Q: The target is a DUF6455 domain-containing protein from Paracoccaceae.

Target sequence: MTCHPPKPLGDATTHYWLVQDMARAAGVDLAAEVESGNLTTENWSNMVQRCRGCAWERDGGCSRWMAAQETDDPIDVPSLCENVETFAKLRMPAAE

Starting minibinder: MSEIFAGLSKEAREKILKNIRFFVQVLEKLLKMDEEEEDEEDREEQEEAIEALKEFLKILEEAFAASQ

Predicted starting complex, target first:
């Protein structure tokens, strides 16, 4: 396997919903974050674009991991996710 | 059209519209990012999908307004 997929990116719609599924697993409501000013739709689109290039999902790894989750409790986003840092920032309680 | 959604709460209808609006907004931004890197044929397919979603959104908005 290569270090990254060829230039063709993953399907935009598929990866939009993968990002939403990961957000749900992390306990993050992206729409609510946009309404609160913690996220912009530009930032959201960048998250989807990063996900489209994700080597982990190239073999369906993210999808399988997410399907294996058996709890409704928020969980830590795996470091294999291209958006792990973004989710970590969004999950943090307000500093103030 | 309004009959289809008559059983949904106002909150549920608003959530549906909000989610579709964000979906469209994010997809449009992604298409703009791909403008410099994608084949014209792929872009046309993506543009057609986005236009269909926008039409669907208009239909839902009209149906929800009529069902007030």
């Amino acid at each position: 396997m290569t270090c990254h997929p060829p230039k063709p990116l993953g399907d935009a719609t598929t990866h939009y919903w993968l990002v939403q599924d990961m957000a749900r697993a992390a306990g993050v409501d992206l729409a609510a974050e946009v309404e609160s000013g913690n996220l912009t739709t530009e930032n959201w689109s960048n998250m989807v674009q990063r996900c489209r290039g994700c080597a982990w999902e190239r073999d369906g790894g993210c999808s399988r991991w997410m399907a294996a989750q058996e709890t409704d409790d928020p969980i830590d986003v795996p470091s294999l996710c291209e958006n792990v840092e973004t989710f970590a920032k969004l999950r943090m309680p307000a500093a103030e | 059209m309004s009959e289809i959604f008559a059983g949904l709460s106002k909150e549920a209808r608003e959530k549906i519209l909000k989610n579709i609006r964000f979906f469209v907004q994010v997809l449009e931004k992604l298409l703009k990012m791909d403008e410099e890197e994608e084949d014209e044929e792929d872009r046309e397919e993506q543009e057609e999908a986005i236009e269909a979603l926008k039409e669907f959104l208009k239909i839902l908005e009209e149906a929800f307004a009529a069902s007030q």

Every structure and outcome here is a computational prediction, untested by experiment. What does the first step, K18R, do?

A: Predicted binding is about the same. Like lysine, binder Arg18 rests against target Ala31 and Glu35 and forms a salt bridge with the latter. The starting design remains the template.

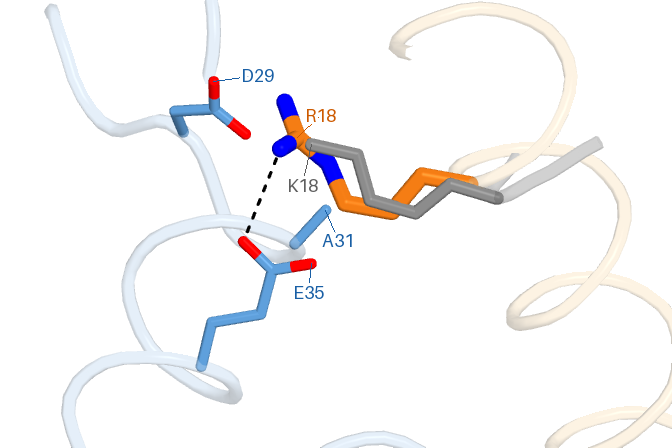
K18R near target Ala31 and Glu35, with the old side chain gray, the new one orange and target residues blue. Only one of the repeated predictions is pictured each time, with dashes for its possible hydrogen bonds; some don't hold up in repeat predictions, and the text doesn't count them.

Q: What about F22L/F23E/D34N/A49D?

A: Predicted binding is stronger, and this becomes the template. Binder Leu22 keeps phenylalanine's contacts with target Ala31 and Trp44, while Glu23 adds a hydrogen bond to target Trp17, whose ring NH suits a carboxylate. Binder Asn34 trades a salt bridge with target Arg52 for a hydrogen bond to target Gln49. Binder Asp49 hydrogen-bonds to target Thr13, despite nearing the like-charged target Asp11. No edit can be credited individually.

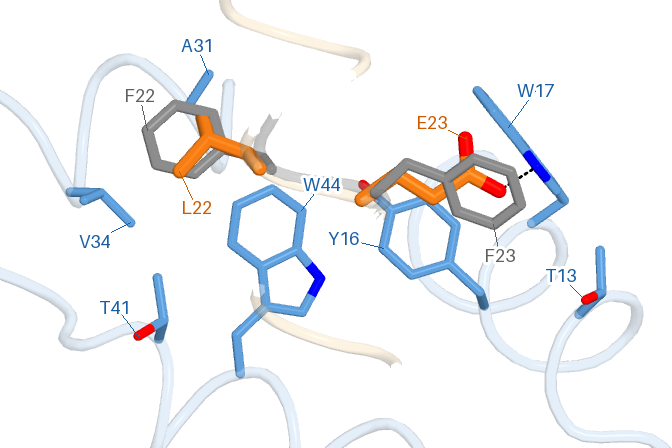
F22L/F23E among target Tyr16, Trp17, Ala31 and Trp44.

Q: And L22A/K29R/E37L?

A: This is a poorer predicted binder, so the template stays. Binder Ala22 only grazes target Trp44, and neighboring Glu23 loses its hold on target Trp17. Those losses may outweigh Arg29's new hydrogen bond to target Thr41, while Leu37 merely brushes target Leu9.

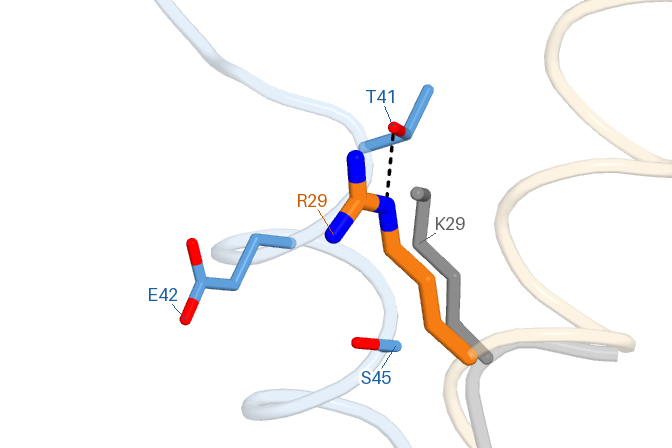
K29R beside target Thr41, Glu42 and Ser45.

Q: How does K18R/D39G fare?

A: Predicted binding is essentially unchanged, and so is the template. Binder Arg18 preserves the salt bridge to target Glu35, and loop position 39 makes no lasting contact either way.

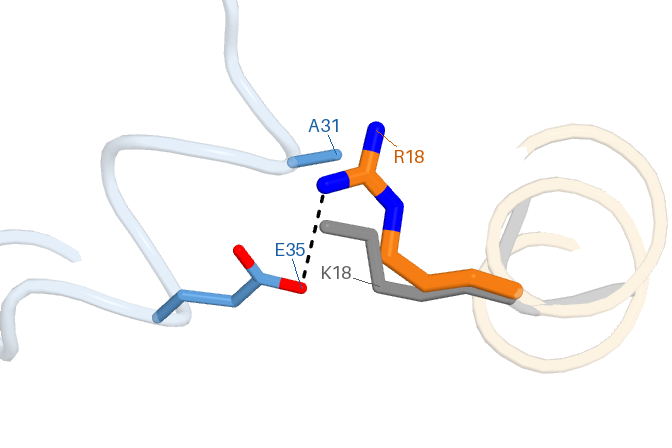
K18R beside target Ala31 and Glu35.

Q: What happens with K18F/L30K/Q46M?

A: Predicted binding is far weaker, and the edits are dropped. No reliable pose emerges, so any explanation is tentative. Binder Phe18 cannot form the salt bridge to target Glu35, and Lys30 puts a charge where leucine lay against target Ala12, Val48 and Gln49.

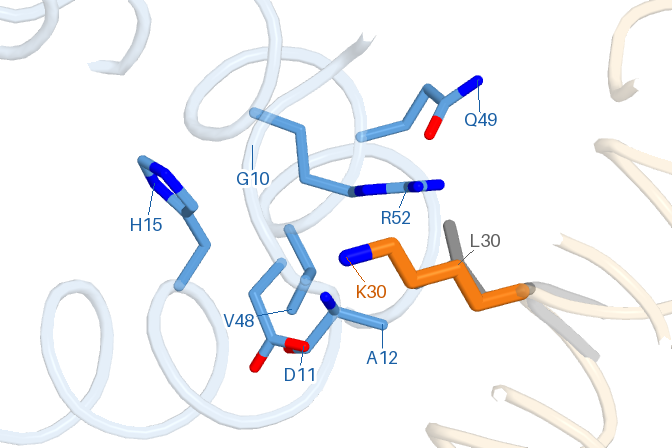
L30K laid onto the earlier design's pose, near target Ala12, Val48 and Arg52.

Q: What does K15Y/V26M/E37R do?

A: It is predicted to impair binding and is set aside. Binder Tyr15 hydrogen-bonds to target Asp29, Arg37 meets target Leu9, and Met26 reaches target Val48 but leaves Thr41. However, binder Leu27 and Leu30 lose contact with target Tyr16 and Ala12, respectively. The longer methionine may disturb its neighbors' fit.

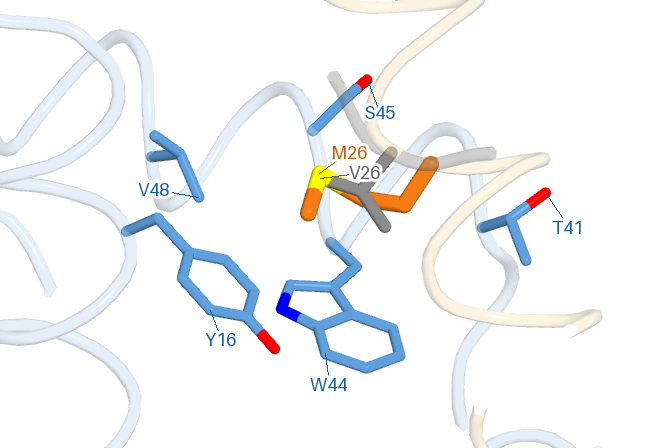
V26M among target Tyr16, Trp44, Ser45 and Val48.

Q: And K18R/E38M/E45K?

A: This is a better predicted binder and the new template. On the binder's third helix, Lys45 replaces a like-charge encounter with target Asp11 by a salt bridge. That is a plausible source of the gain, though not isolated: K18R alone changes little, and Met38 gives up a salt bridge to target Arg52.

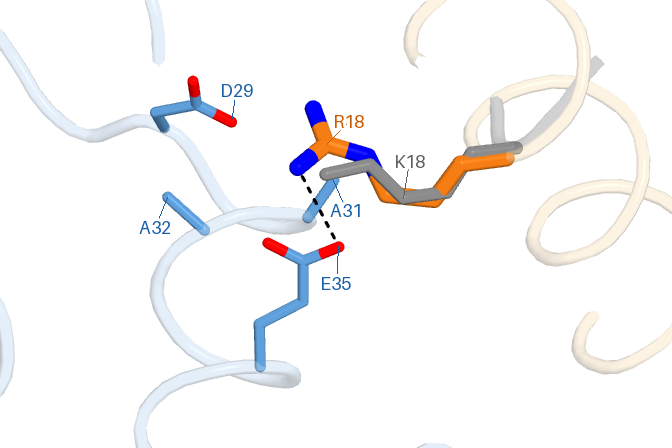
K18R near target Asp29, Ala31 and Glu35.

Q: What about L22A alone?

A: Predicted binding is much weaker, so leucine stays. Alanine is too short to reproduce its packing against target Ala31 and Trp44, and binder Glu23 again loses target Trp17. Despite new contacts with target Thr41 elsewhere, position 22 appears to need hydrophobic bulk.

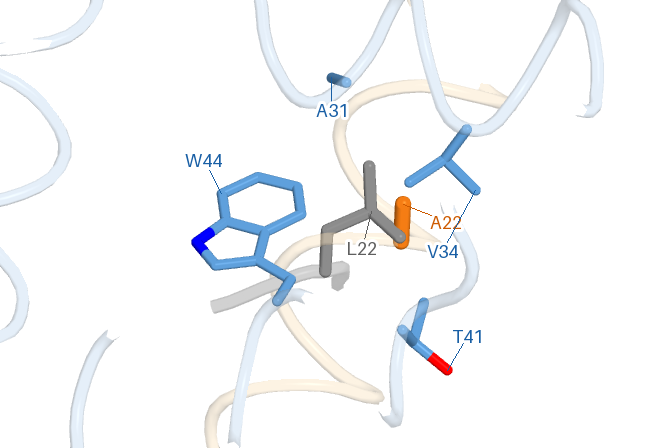
L22A facing target Ala31, Val34, Thr41 and Trp44.

Q: How does K29N/F64Y do?

A: It is predicted to improve binding and is carried forward. Binder position 29 loses its salt bridge to target Glu42, but the shorter asparagine hydrogen-bonds to target Ser45 and the backbone of Thr41. The backbone of binder Val26 also bonds to that serine. Binder Tyr64 makes no steady contact, so this polar network is the likelier cause.

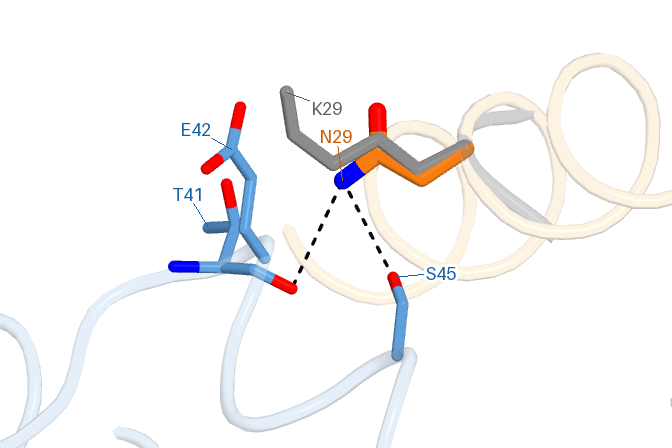
K29N beside target Thr41, Glu42 and Ser45.

Q: And E23D/Q25R?

A: Predicted binding is weaker, and the template stands. Binder Asp23 keeps the charge but, being shorter, hydrogen-bonds to target Tyr16 and Gln20 instead of Trp17. Arg25 settles against target Thr41, while binder Leu27 leaves target Ala12. Glutamate's reach may matter as well as its charge.

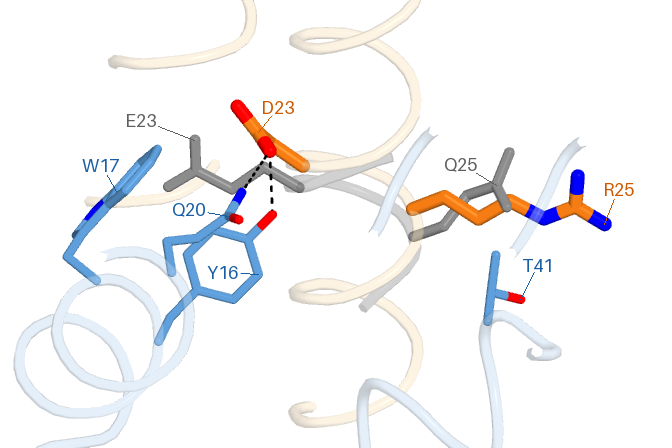
E23D/Q25R with target Tyr16, Trp17, Gln20 and Thr41.

Q: What comes of E23I/L30Y?

A: It makes a far poorer predicted binder and is discarded. Binder Ile23 touches target Tyr16 and Trp17 but has no side-chain hydrogen bond to offer. Tyr30 gains bonds to target Gln49 and Arg52, yet binder Asn29 loses those to target Ser45 and the Thr41 backbone, perhaps because the large ring nudges the helix.

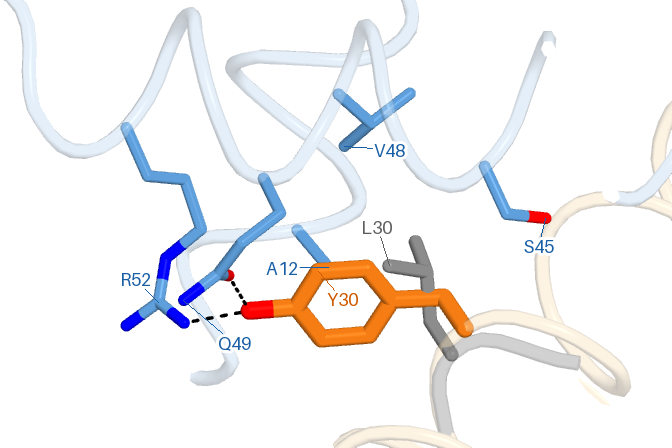
L30Y among target Ala12, Val48, Gln49 and Arg52.

Q: What about E23L/L27I/L30M/D49L?

A: These edits are predicted to impair binding severely, so none is kept. Binder Leu23 loses target Trp17, Ile27 loses target Ala12, and Leu49 forfeits the hydrogen bond to target Thr13. Met30 shifts from target Gln49 to Ala12. Extra hydrophobicity seems a poor substitute for specific polar contacts.

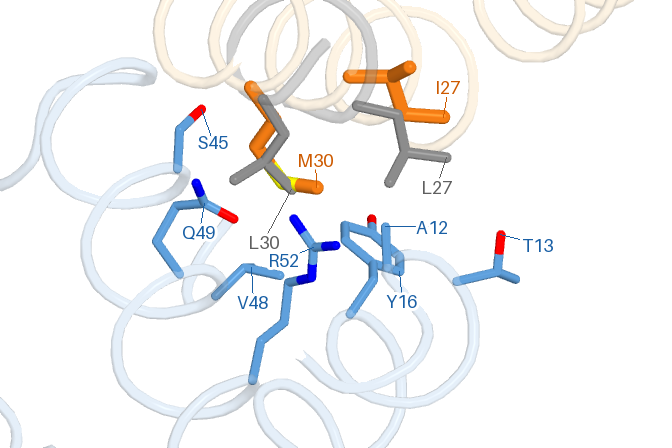
L30M/L27I near target Ala12, Tyr16, Ser45 and Val48.

Q: And E23Y/L27Y/Q46R/D49Q?

A: Predicted binding is far weaker, leaving the template in place. Binder Tyr23 lies against target Trp17 without the hydrogen bond. Tyr27 bonds to target Thr13 as Gln49 lets go of it, and Arg46 pairs with target Asp11 as binder Lys45 loses it. The gains thus appear mostly to replace existing interactions.

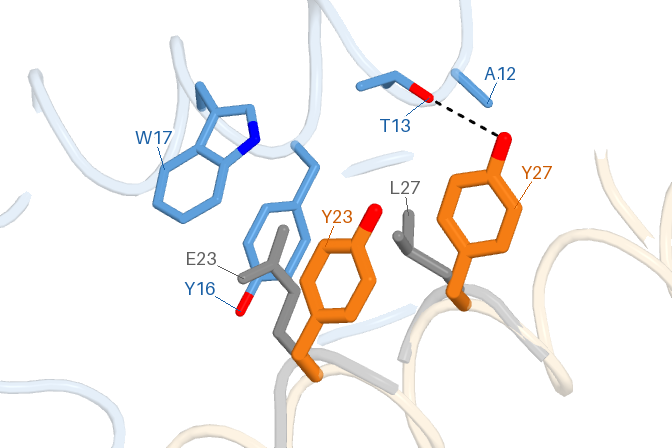
E23Y/L27Y beside target Ala12, Thr13, Tyr16 and Trp17.

Q: What does Q46L do?

A: Predicted binding is stronger, and this becomes the template. Both the old and new side chains touch target Ala12, but nonpolar leucine probably suits its methyl group better. Binder Asn34 also gains a hydrogen bond to target Arg52.

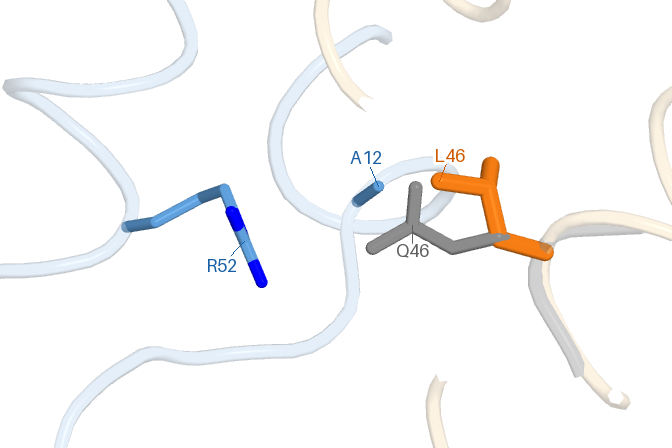
Q46L with target Ala12 and Arg52.

Q: How about E23K/K45E?

A: Reversing both charges is predicted to impair binding greatly, and neither edit is kept. Binder Lys23 still touches target Tyr16 and Trp17 but cannot accept the tryptophan's hydrogen bond. Glu45 turns the salt bridge with target Asp11 into a likely repulsion.

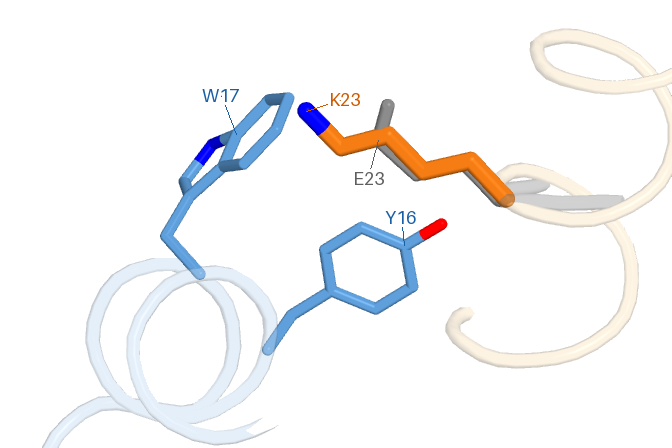
E23K against target Tyr16 and Trp17.

Q: And E23Q/N34M/E41D/D49E?

A: This is a much poorer predicted binder, so the template holds. Binder Gln23 bonds to target Tyr16 instead of Trp17. Met34 loses the hydrogen bonds to target Gln49 and Arg52, and Glu49 loses the one to target Thr13, though Asp41 gives up only a faint contact. Binder Leu22 also slips off target Trp44. The losses probably add up.

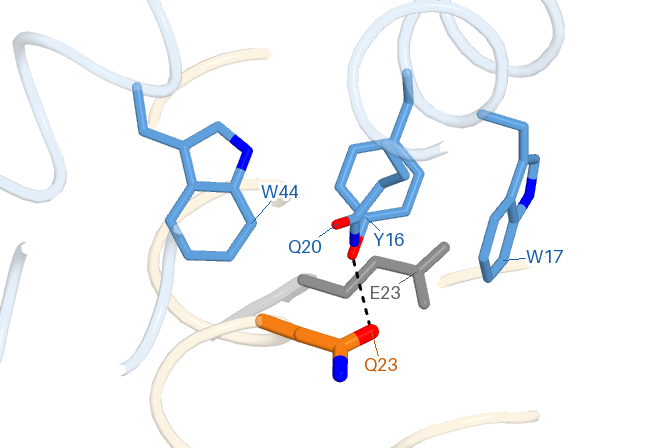
E23Q near target Tyr16, Trp17 and Gln20.

Q: What happens with E3A/K10L?

A: Predicted binding hardly changes, and the template is retained. Neither binder position has a lasting contact with the target, before or after.

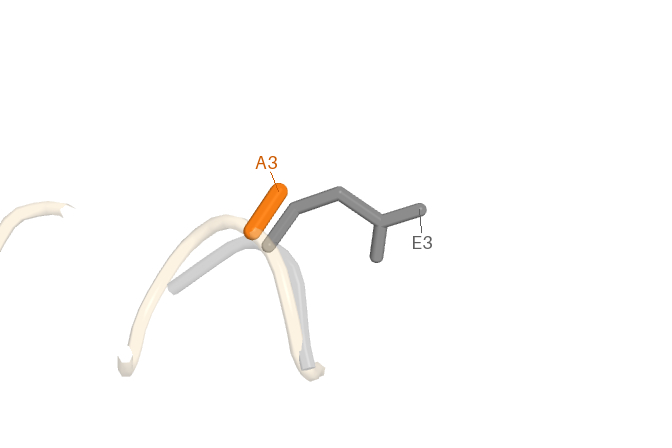
E3A, with no target residue close enough to be drawn.

Q: What about R18I/L30K/N34Y?

A: Predicted binding is much weaker, and the edits are dropped. With no trustworthy pose, contacts cannot explain the result. Binder Ile18 cannot pair with target Glu35, Tyr34 replaces the asparagine that bonded to target Gln49 and Arg52, and Lys30 again brings charge to the site by target Val48.

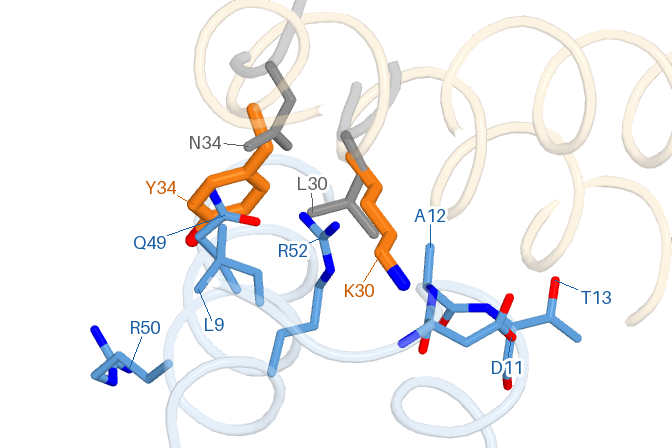
L30K/N34Y laid onto the earlier design's pose, near target Ala12, Gln49 and Arg52.

Q: And E23F/V26A/L27N/L30K?

A: The result is a far poorer predicted binder and is not kept. The pose shifts: binder Phe23 moves onto target Trp44, Ser45 and Val48, Ala26 touches only target Thr41, and Asn27 bonds to target Ser45. Binder Lys30 scarcely reaches the target. Removing the second helix's nonpolar side chains probably unseats it.

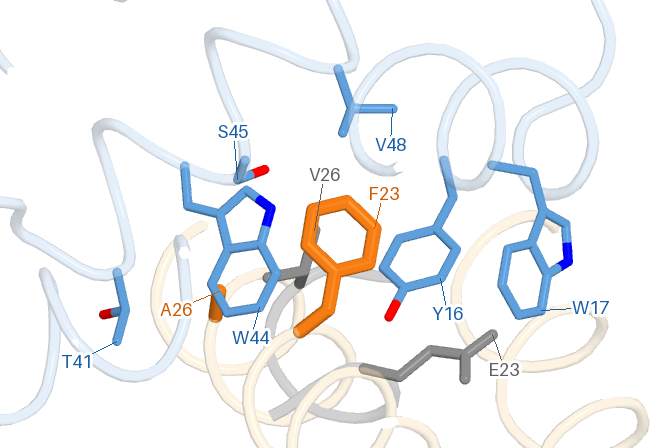
E23F/V26A with target Tyr16, Trp17, Trp44 and Val48.

Q: Which design is best overall?

A: The template that follows Q46L, which also carries K18R, F22L, F23E, K29N, D34N, E38M, E45K, A49D and F64Y. Its predicted binding is far stronger than the starting design's, with a confidently modelled interface.

Final sequence: MSEIFAGLSKEAREKILRNIRLEVQVLENLLKMNEEEMDEEDREKLEEDIEALKEFLKILEEAYAASQ

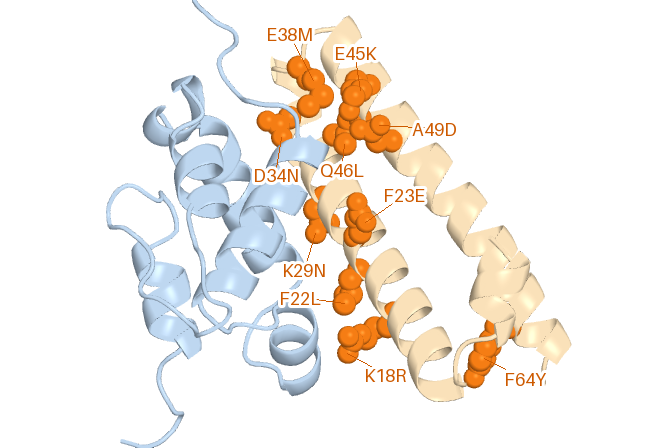
The final complex, with the target pale blue, the binder pale orange and side chains that differ from the start as orange spheres.

Q: What does this target want from a binder?

A: The predictions favor medium-sized nonpolar side chains along the binder's second helix: Leu22 against target Ala31 and Trp44, Val26 against target Tyr16 and Trp44, Leu27 against target Ala12, and Leu30 against target Val48. Leu46 on the third helix also covers target Ala12.

Around these, they favor well-placed polar groups: Glu23 for target Trp17, Asn29 for target Thr41 and Ser45, Asn34 for target Gln49 and Arg52, and Asp49 for target Thr13. Binder position 18 suits lysine or arginine opposite target Glu35, and position 45 suits lysine opposite target Asp11.

They disfavor shrinking binder Leu22, putting lysine or tyrosine at position 30, placing an acid at 45, or replacing Glu23. The evidence is firmest for Leu22 and Leu46, where single edits isolate the effect; the other preferences rest largely on combined edits.